# A nanobody against a bacterial anti-sigma factor antagonist

An arginine, held in a loop beside helices rich in nonpolar side chains, marked the binding site on this bacterial anti-sigma factor antagonist. Nothing was tested at the bench: all structures and binding effects here were model predictions.

Target sequence: MEIRRSDEGTQVTLSVKGEIEVYSLPEFSRQVEALLDGPATVVLDLEALDYIDSSGLGFLVTLHERMERQGQRLILANLRSHVTRVFKITRLDQILDIRSGNEASTGA

Starting nanobody: QVQLQESGGGLVQAGGSLRLSCTASGRDSITLSMGWFRQAPGKEREFVATVLLFADNTDYADSVKGRFTISRDNAKNTVYLQMNSLKPEDTAVYYCAAASILHPSRVEDYQYWGQGTQVTVSS

A model of the two together, with the target as the first chain:
Amino acid sequence: MEIRRSDEGTQVTLSVKGEIEVYSLPEFSRQVEALLDGPATVVLDLEALDYIDSSGLGFLVTLHERMERQGQRLILANLRSHVTRVFKITRLDQILDIRSGNEASTGA
Amino acid sequence: QVQLQESGGGLVQAGGSLRLSCTASGRDSITLSMGWFRQAPGKEREFVATVLLFADNTDYADSVKGRFTISRDNAKNTVYLQMNSLKPEDTAVYYCAAASILHPSRVEDYQYWGQGTQVTVSS
Repeated sequence: MEIRRSDEGTQVTLSVKGEIEVYSLPEFSRQVEALLDGPATVVLDLEALDYIDSSGLGFLVTLHERMERQGQRLILANLRSHVTRVFKITRLDQILDIRSGNEASTGA
Repeated sequence: QVQLQESGGGLVQAGGSLRLSCTASGRDSITLSMGWFRQAPGKEREFVATVLLFADNTDYADSVKGRFTISRDNAKNTVYLQMNSLKPEDTAVYYCAAASILHPSRVEDYQYWGQGTQVTVSS
């Protein structure tokens, strides 16, 4: 798993490549948790995300709740179609803010 | 392909207590909840309790609220049902189940099922 960070004013984007699952979750968690009580918006650019398991899904739900308590927004952007299906099966697409590429931009 | 194994059923007098256990094995990337159902002879399988596997969120059928407690131990891949103040009407086969959605309460919300464990409460 590889993560790249880009800071744009009050927004931080983390671009994730590979998998978010039980073995990669500790590193992913560490990087995202460093952003709690920080930028107004955190965007996870998931264009290069190939796979996510139940541990990763559970973490994203918990992260969403923690960020809401801090007044922060979590946005999941550019999910690939097979990964998007996982969010629909679990109905997490009704909870999490999932957007296409242009919609995730905070410009304008 | 999740396999569920219940244990802890048996015979108990009314007012007594039992603790059911359900251990999950195998791999499934989409299981977010586990719960318990029960089926008395001649009746349909009914919801008892559910818990999220990544948080402490629980839900209970009205008939068991205040008497039954569901809990989890993720290190053991195990969910428990503590049943207190048991009544003869609690007599049933108890089934462990697992689901891919949050807060599932209907039989059709659950994809994986155990074989069941008998609980008998004598008057």

Residues were numbered sequentially along each chain, without an antibody scheme. At the start, the nanobody's CDR1 loop hydrogen-bonded to target S54, CDR2 rested on target G58 and V61, and CDR3 met target T90, R91, L92 and I95. Each variant was compared with the parent sequence, the best design up to that point.

## 1. Position 110

Mutating Y to F at position 110 raised predicted affinity. Neither ring at this CDR3 position held a steady target contact, though binder I30 newly packed against target V86. Any benefit from removing the hydroxyl was probably indirect. F110 was carried forward.

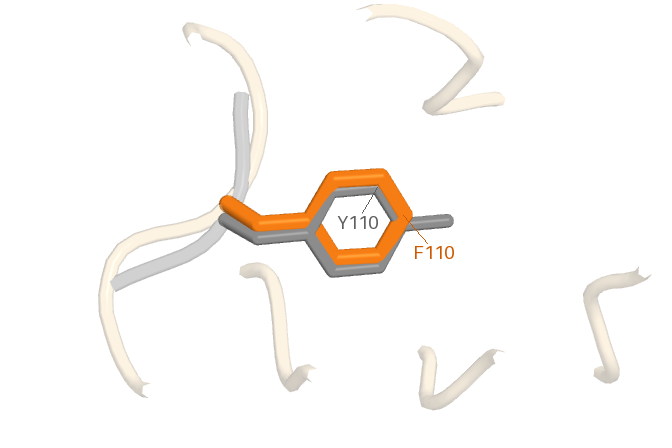
Y to F at position 110, with the old side chain gray and the new one orange; target residues, blue in other close-ups, are too distant to be drawn. Each close-up shows one of several predicted models, with close polar atoms joined by dashes; the description keeps to bonds found in a majority of the models.

## 2. Positions 31 and 55

With T to V at position 31 and A to K at position 55, the variant outperformed the parent sequence in silico. In CDR1, valine preserved threonine's backbone hydrogen bond to target S54. In CDR2, lysine formed a salt bridge with target E65, where alanine had had no lasting contact. That charge pair was a plausible source of the gain, but neither mutation was tested alone. Both were kept.

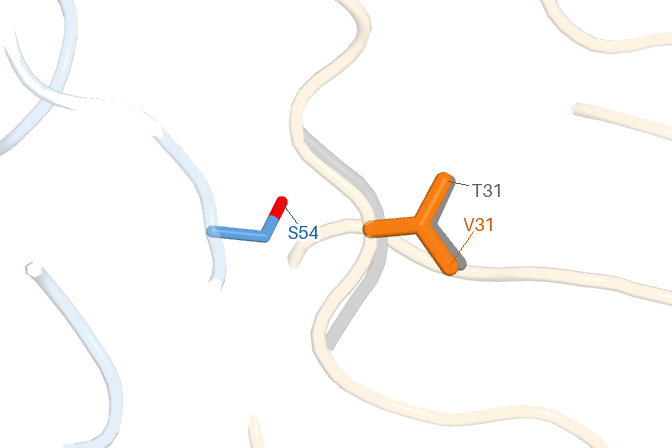
T to V at position 31, with target S54.

## 3. Positions 100 and 102

Combining S to A at position 100 with L to V at position 102 sharply lowered predicted affinity. In CDR3, alanine packed on target T90, which serine had only grazed. Valine, however, gave up leucine's packing on target L92 and merely brushed I95. Both mutations were dropped.

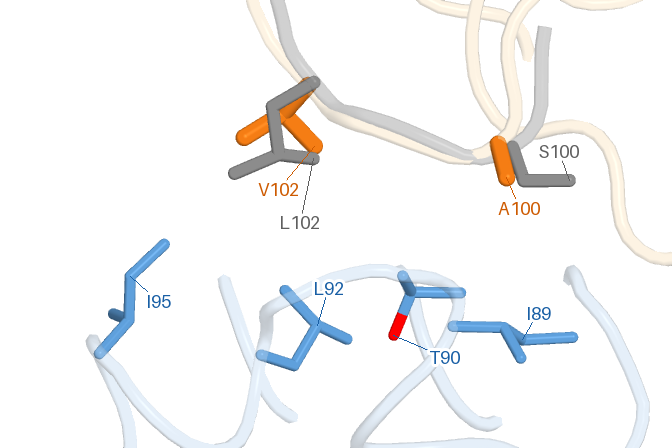
S to A at position 100 and L to V at position 102, with target I89, T90, L92 and I95.

## 4. Position 102

Alone, L to V at position 102 ranked far lower, so it could have accounted for the previous loss. This time valine packed on target L92 as leucine had, leaving the drop unexplained by contacts. The shorter side chain may have filled this hydrophobic patch less well.

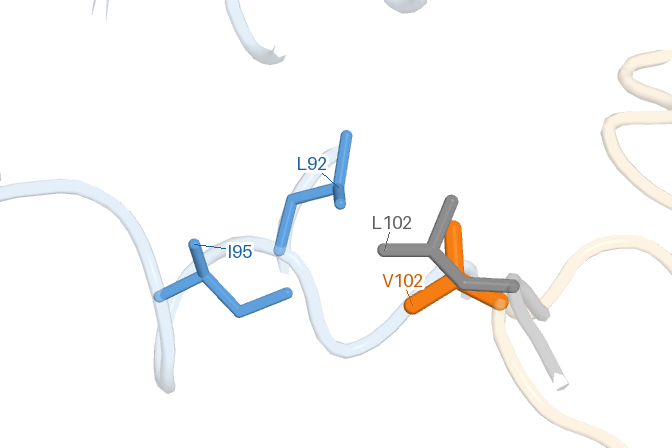
L to V at position 102, with target L92 and I95.

## 5. Position 101

Predicted affinity fell steeply with I to Q at position 101. This CDR3 isoleucine had packed on target T90 and R91. Glutamine stayed against R91 and hydrogen-bonded to it, but left T90. The new bond apparently did not repay the cost of placing a polar group there.

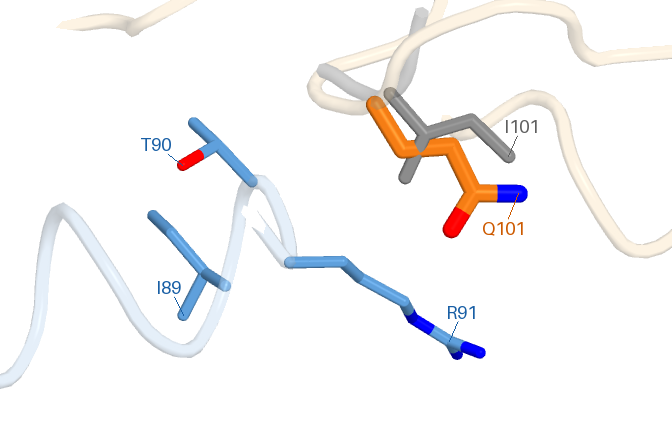
I to Q at position 101, with target I89, T90 and R91.

## 6. Positions 100 and 101

S to A at position 100 plus I to M at position 101 left the ranking about level. Alanine, like serine, only skimmed target I89 and T90, while methionine packed on R91 but not T90. Since glutamine had also lost T90, nonpolar character may have mattered more than that contact, although the alanine could have masked a cost. The parent sequence stayed.

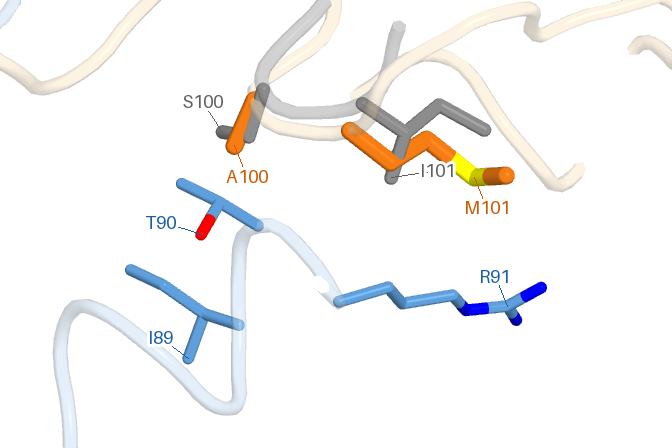
S to A at position 100 and I to M at position 101, with target I89, T90 and R91.

## 7. Position 101

The variant with I to E at position 101 underperformed by a wide margin in silico. Glutamate lost isoleucine's contact with target T90 but packed on R91 and formed a salt bridge with it, and binder I30 picked up T90. Stripping water from a carboxylate is costly, which may have outweighed the charge pairing.

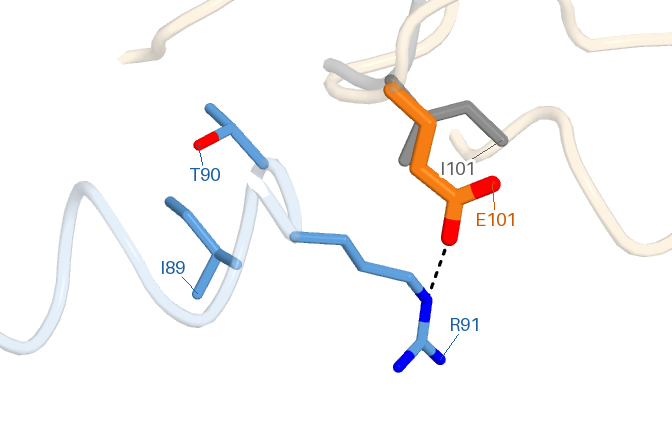
I to E at position 101, with target I89, T90 and R91.

## 8. Positions 32 and 54

Together, L to F at position 32 and F to V at position 54 ranked far lower. In the parent sequence, L32 of CDR1 lay against target S54 and T90, and F54 of CDR2 covered target G58 and V61. The variant could not be placed reliably on the target. Crowding at 32 or lost coverage at 54 might each have been responsible.

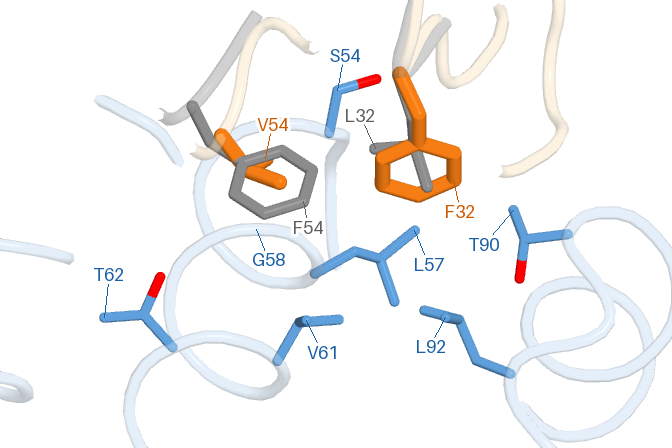
L to F at position 32 and F to V at position 54, laid onto the earlier pose, with target S54, L57, G58, V61, T62, T90 and L92.

## 9. Positions 30 and 55

A large fall in predicted affinity followed I to S at position 30 and K to H at position 55. Isoleucine had packed on target D53, L57 and V86, and lysine had paired with E65. No dependable binding pose emerged. Serine offers little nonpolar surface and histidine is mostly uncharged, so either could have contributed.

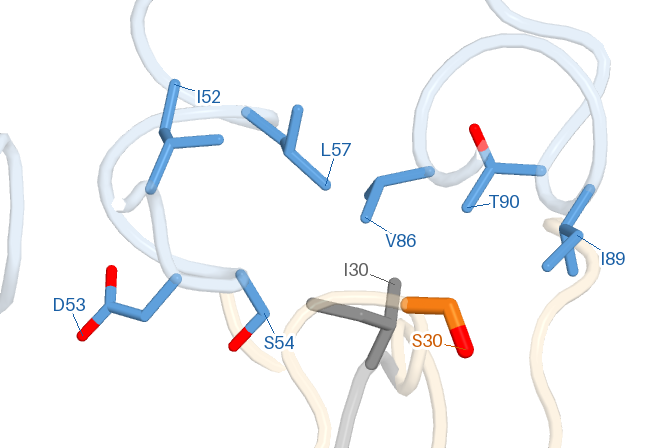
I to S at position 30, with target I52, D53, S54, L57, V86, I89 and T90.

## 10. Position 55

K to Y at position 55 ranked much lower. Tyrosine replaced the salt bridge to target E65 with a hydrogen bond and packing. Binder F54 also lost target V61, while binder I30 gained T90. A neutral ring seemed a poor substitute for a flexible positive charge, and it may have displaced its neighbor.

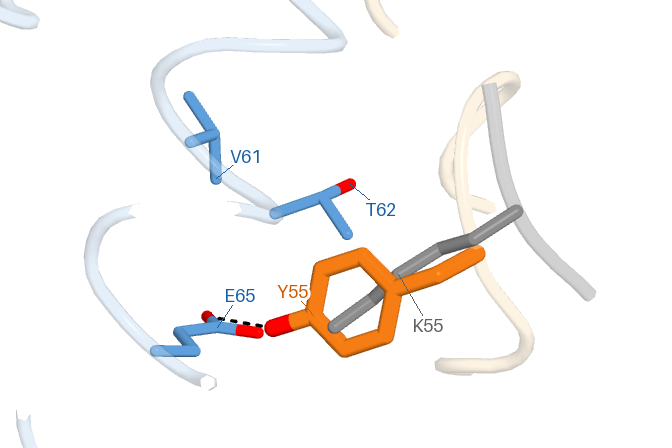
K to Y at position 55, with target V61, T62 and E65.

## 11. Positions 30 and 100

Pairing I to D at position 30 with S to H at position 100 gave heavy underperformance in silico. Aspartate kept target V86 and reached I89 but lost D53 and L57, while histidine touched I89 and T90 as lightly as serine had. Binder L32 gained target L57, but binder V31 lost its hydrogen bond to S54. A negative charge near target D53 and nonpolar residues was a likely liability, though it was not isolated.

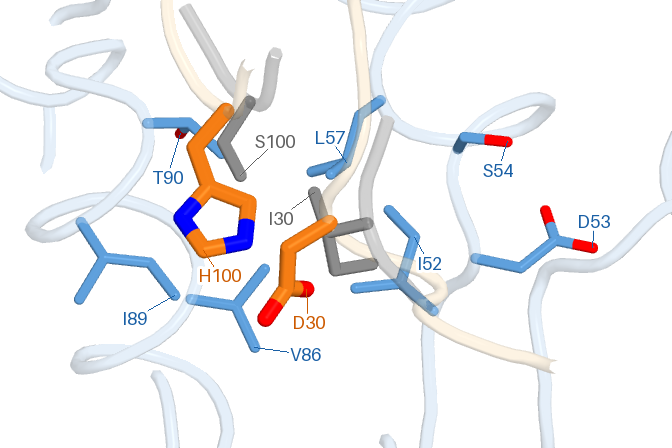
I to D at position 30 and S to H at position 100, with target I52, D53, S54, L57, V86, I89 and T90.

## 12. Positions 100 and 109

Predicted affinity rose with S to A at position 100 and D to E at position 109, both in CDR3. Alanine settled against target I89 and T90, turning serine's glancing contact into packing. Glutamate just reached target R91, whereas the shorter aspartate had made no stable contact. Better nonpolar fit, weak charge attraction or both may have helped. The pair joined the parent sequence.

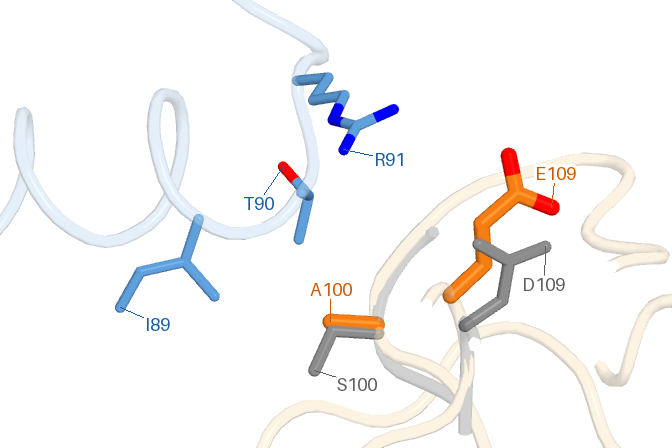
S to A at position 100 and D to E at position 109, with target I89, T90 and R91.

## 13. Position 102

On the updated parent sequence, L to V at position 102 ranked far lower. Leucine had packed on target V61 and L92, whereas valine only grazed T90, L92 and I95. Binder A100 also lost its packing on T90, suggesting that leucine's reach helped seat the loop.

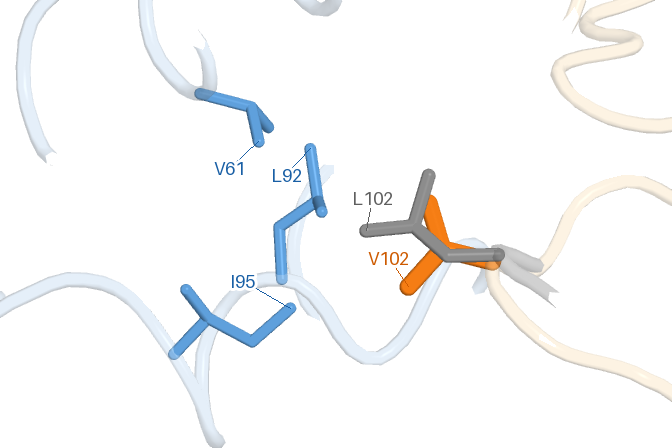
L to V at position 102, with target V61, L92 and I95.

## 14. Position 32

L to Y at position 32 cut predicted affinity sharply. Leucine had fitted against target S54 and T90, but the tyrosine variant had no trustworthy pose. Together with the earlier phenylalanine variant, this suggested too little room for an aromatic ring.

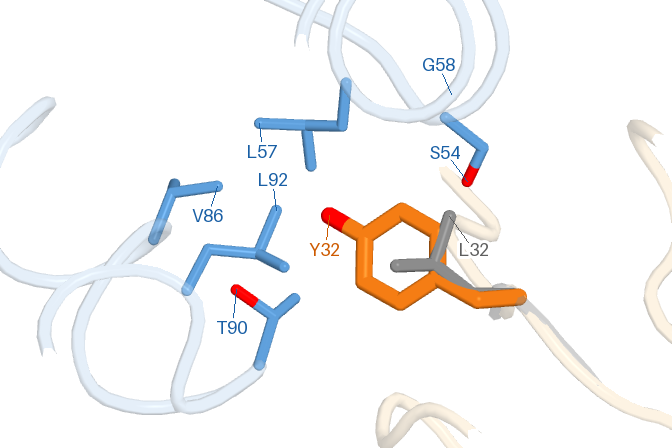
L to Y at position 32, laid onto the earlier pose, with target S54, L57, G58, V86, T90 and L92.

## 15. Positions 102 and 103

With L to V at position 102 and H to Y at position 103, the variant underperformed in silico. Valine retained target L92 but lost V61, and binder A100 again lost T90. Tyrosine brushed target E65, where the CDR3 histidine had had no steady partner. The loss was milder than with valine alone, so tyrosine may have partly compensated.

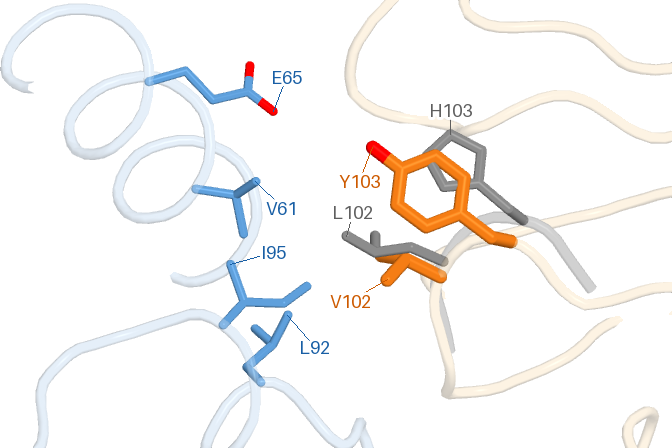
L to V at position 102 and H to Y at position 103, with target V61, E65, L92 and I95.

## 16. Positions 54 and 100

F to W at position 54 with A to L at position 100 ranked much lower. Phenylalanine had lain over target G58 and V61, and alanine against I89 and T90. With both enlarged, the variant's placement became uncertain. Either side chain may have been too bulky for a close fit.

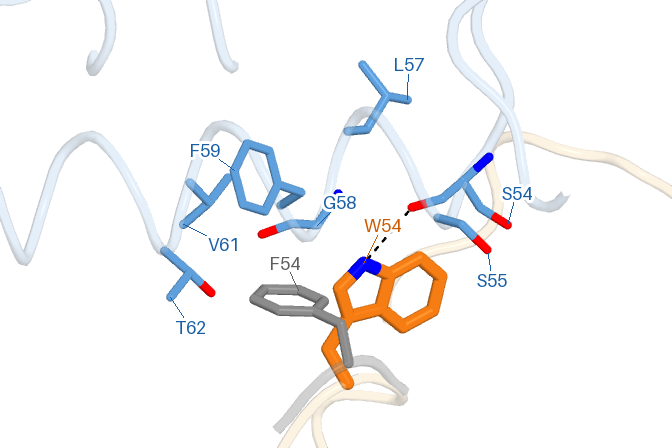
F to W at position 54, with target S54, S55, L57, G58, F59, V61 and T62.

## 17. Position 30

Predicted affinity fell with I to H at position 30. Histidine kept only V86 of isoleucine's target partners, losing D53 and L57, and binder V31 lost its hydrogen bond to S54. Like the serine and aspartate variants, this pointed to a need for an aliphatic side chain to seat CDR1.

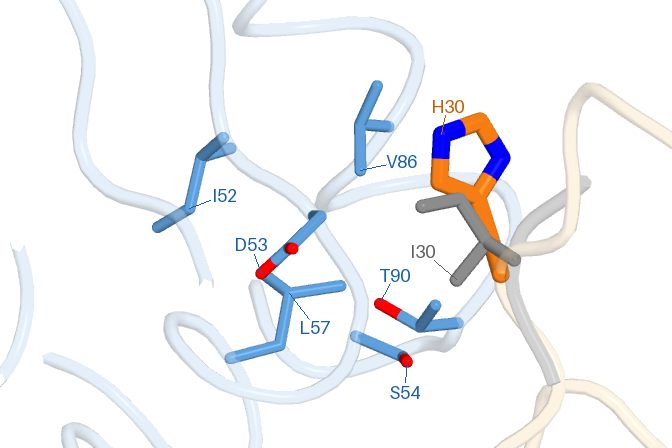
I to H at position 30, with target I52, D53, S54, L57, V86 and T90.

## What the predictions favored

Variant 12 was the best overall, ranking far above the start with a confidently predicted interface. It carried the new residues V31, K55, A100, E109 and F110.

Final nanobody: QVQLQESGGGLVQAGGSLRLSCTASGRDSIVLSMGWFRQAPGKEREFVATVLLFKDNTDYADSVKGRFTISRDNAKNTVYLQMNSLKPEDTAVYYCAAAAILHPSRVEEFQYWGQGTQVTVSS

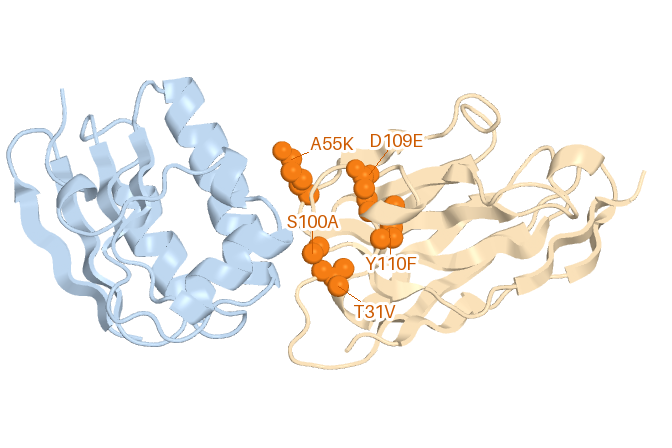
The final complex, with the target pale blue, the binder pale orange and side chains that differ from the start as orange spheres.

The predictions favored closely fitted nonpolar side chains: binder I30 on target D53, L57 and V86, L32 on S54 and T90, I101 on T90 and R91, and L102 on V61 and L92. Binder F54 over target G58 and V61, and the small A100 against I89 and T90, completed that surface, though neither was changed alone. The favored polar contacts were a backbone hydrogen bond from binder V31 to target S54 and a salt bridge from binder K55 to target E65.

The predictions argued against polar residues at binder positions 30 and 101, aromatic rings at 32, shortening L102, and replacing K55 with a neutral ring. An added hydrogen bond or salt bridge to target R91 did not make up for giving up the nonpolar side chain beside it.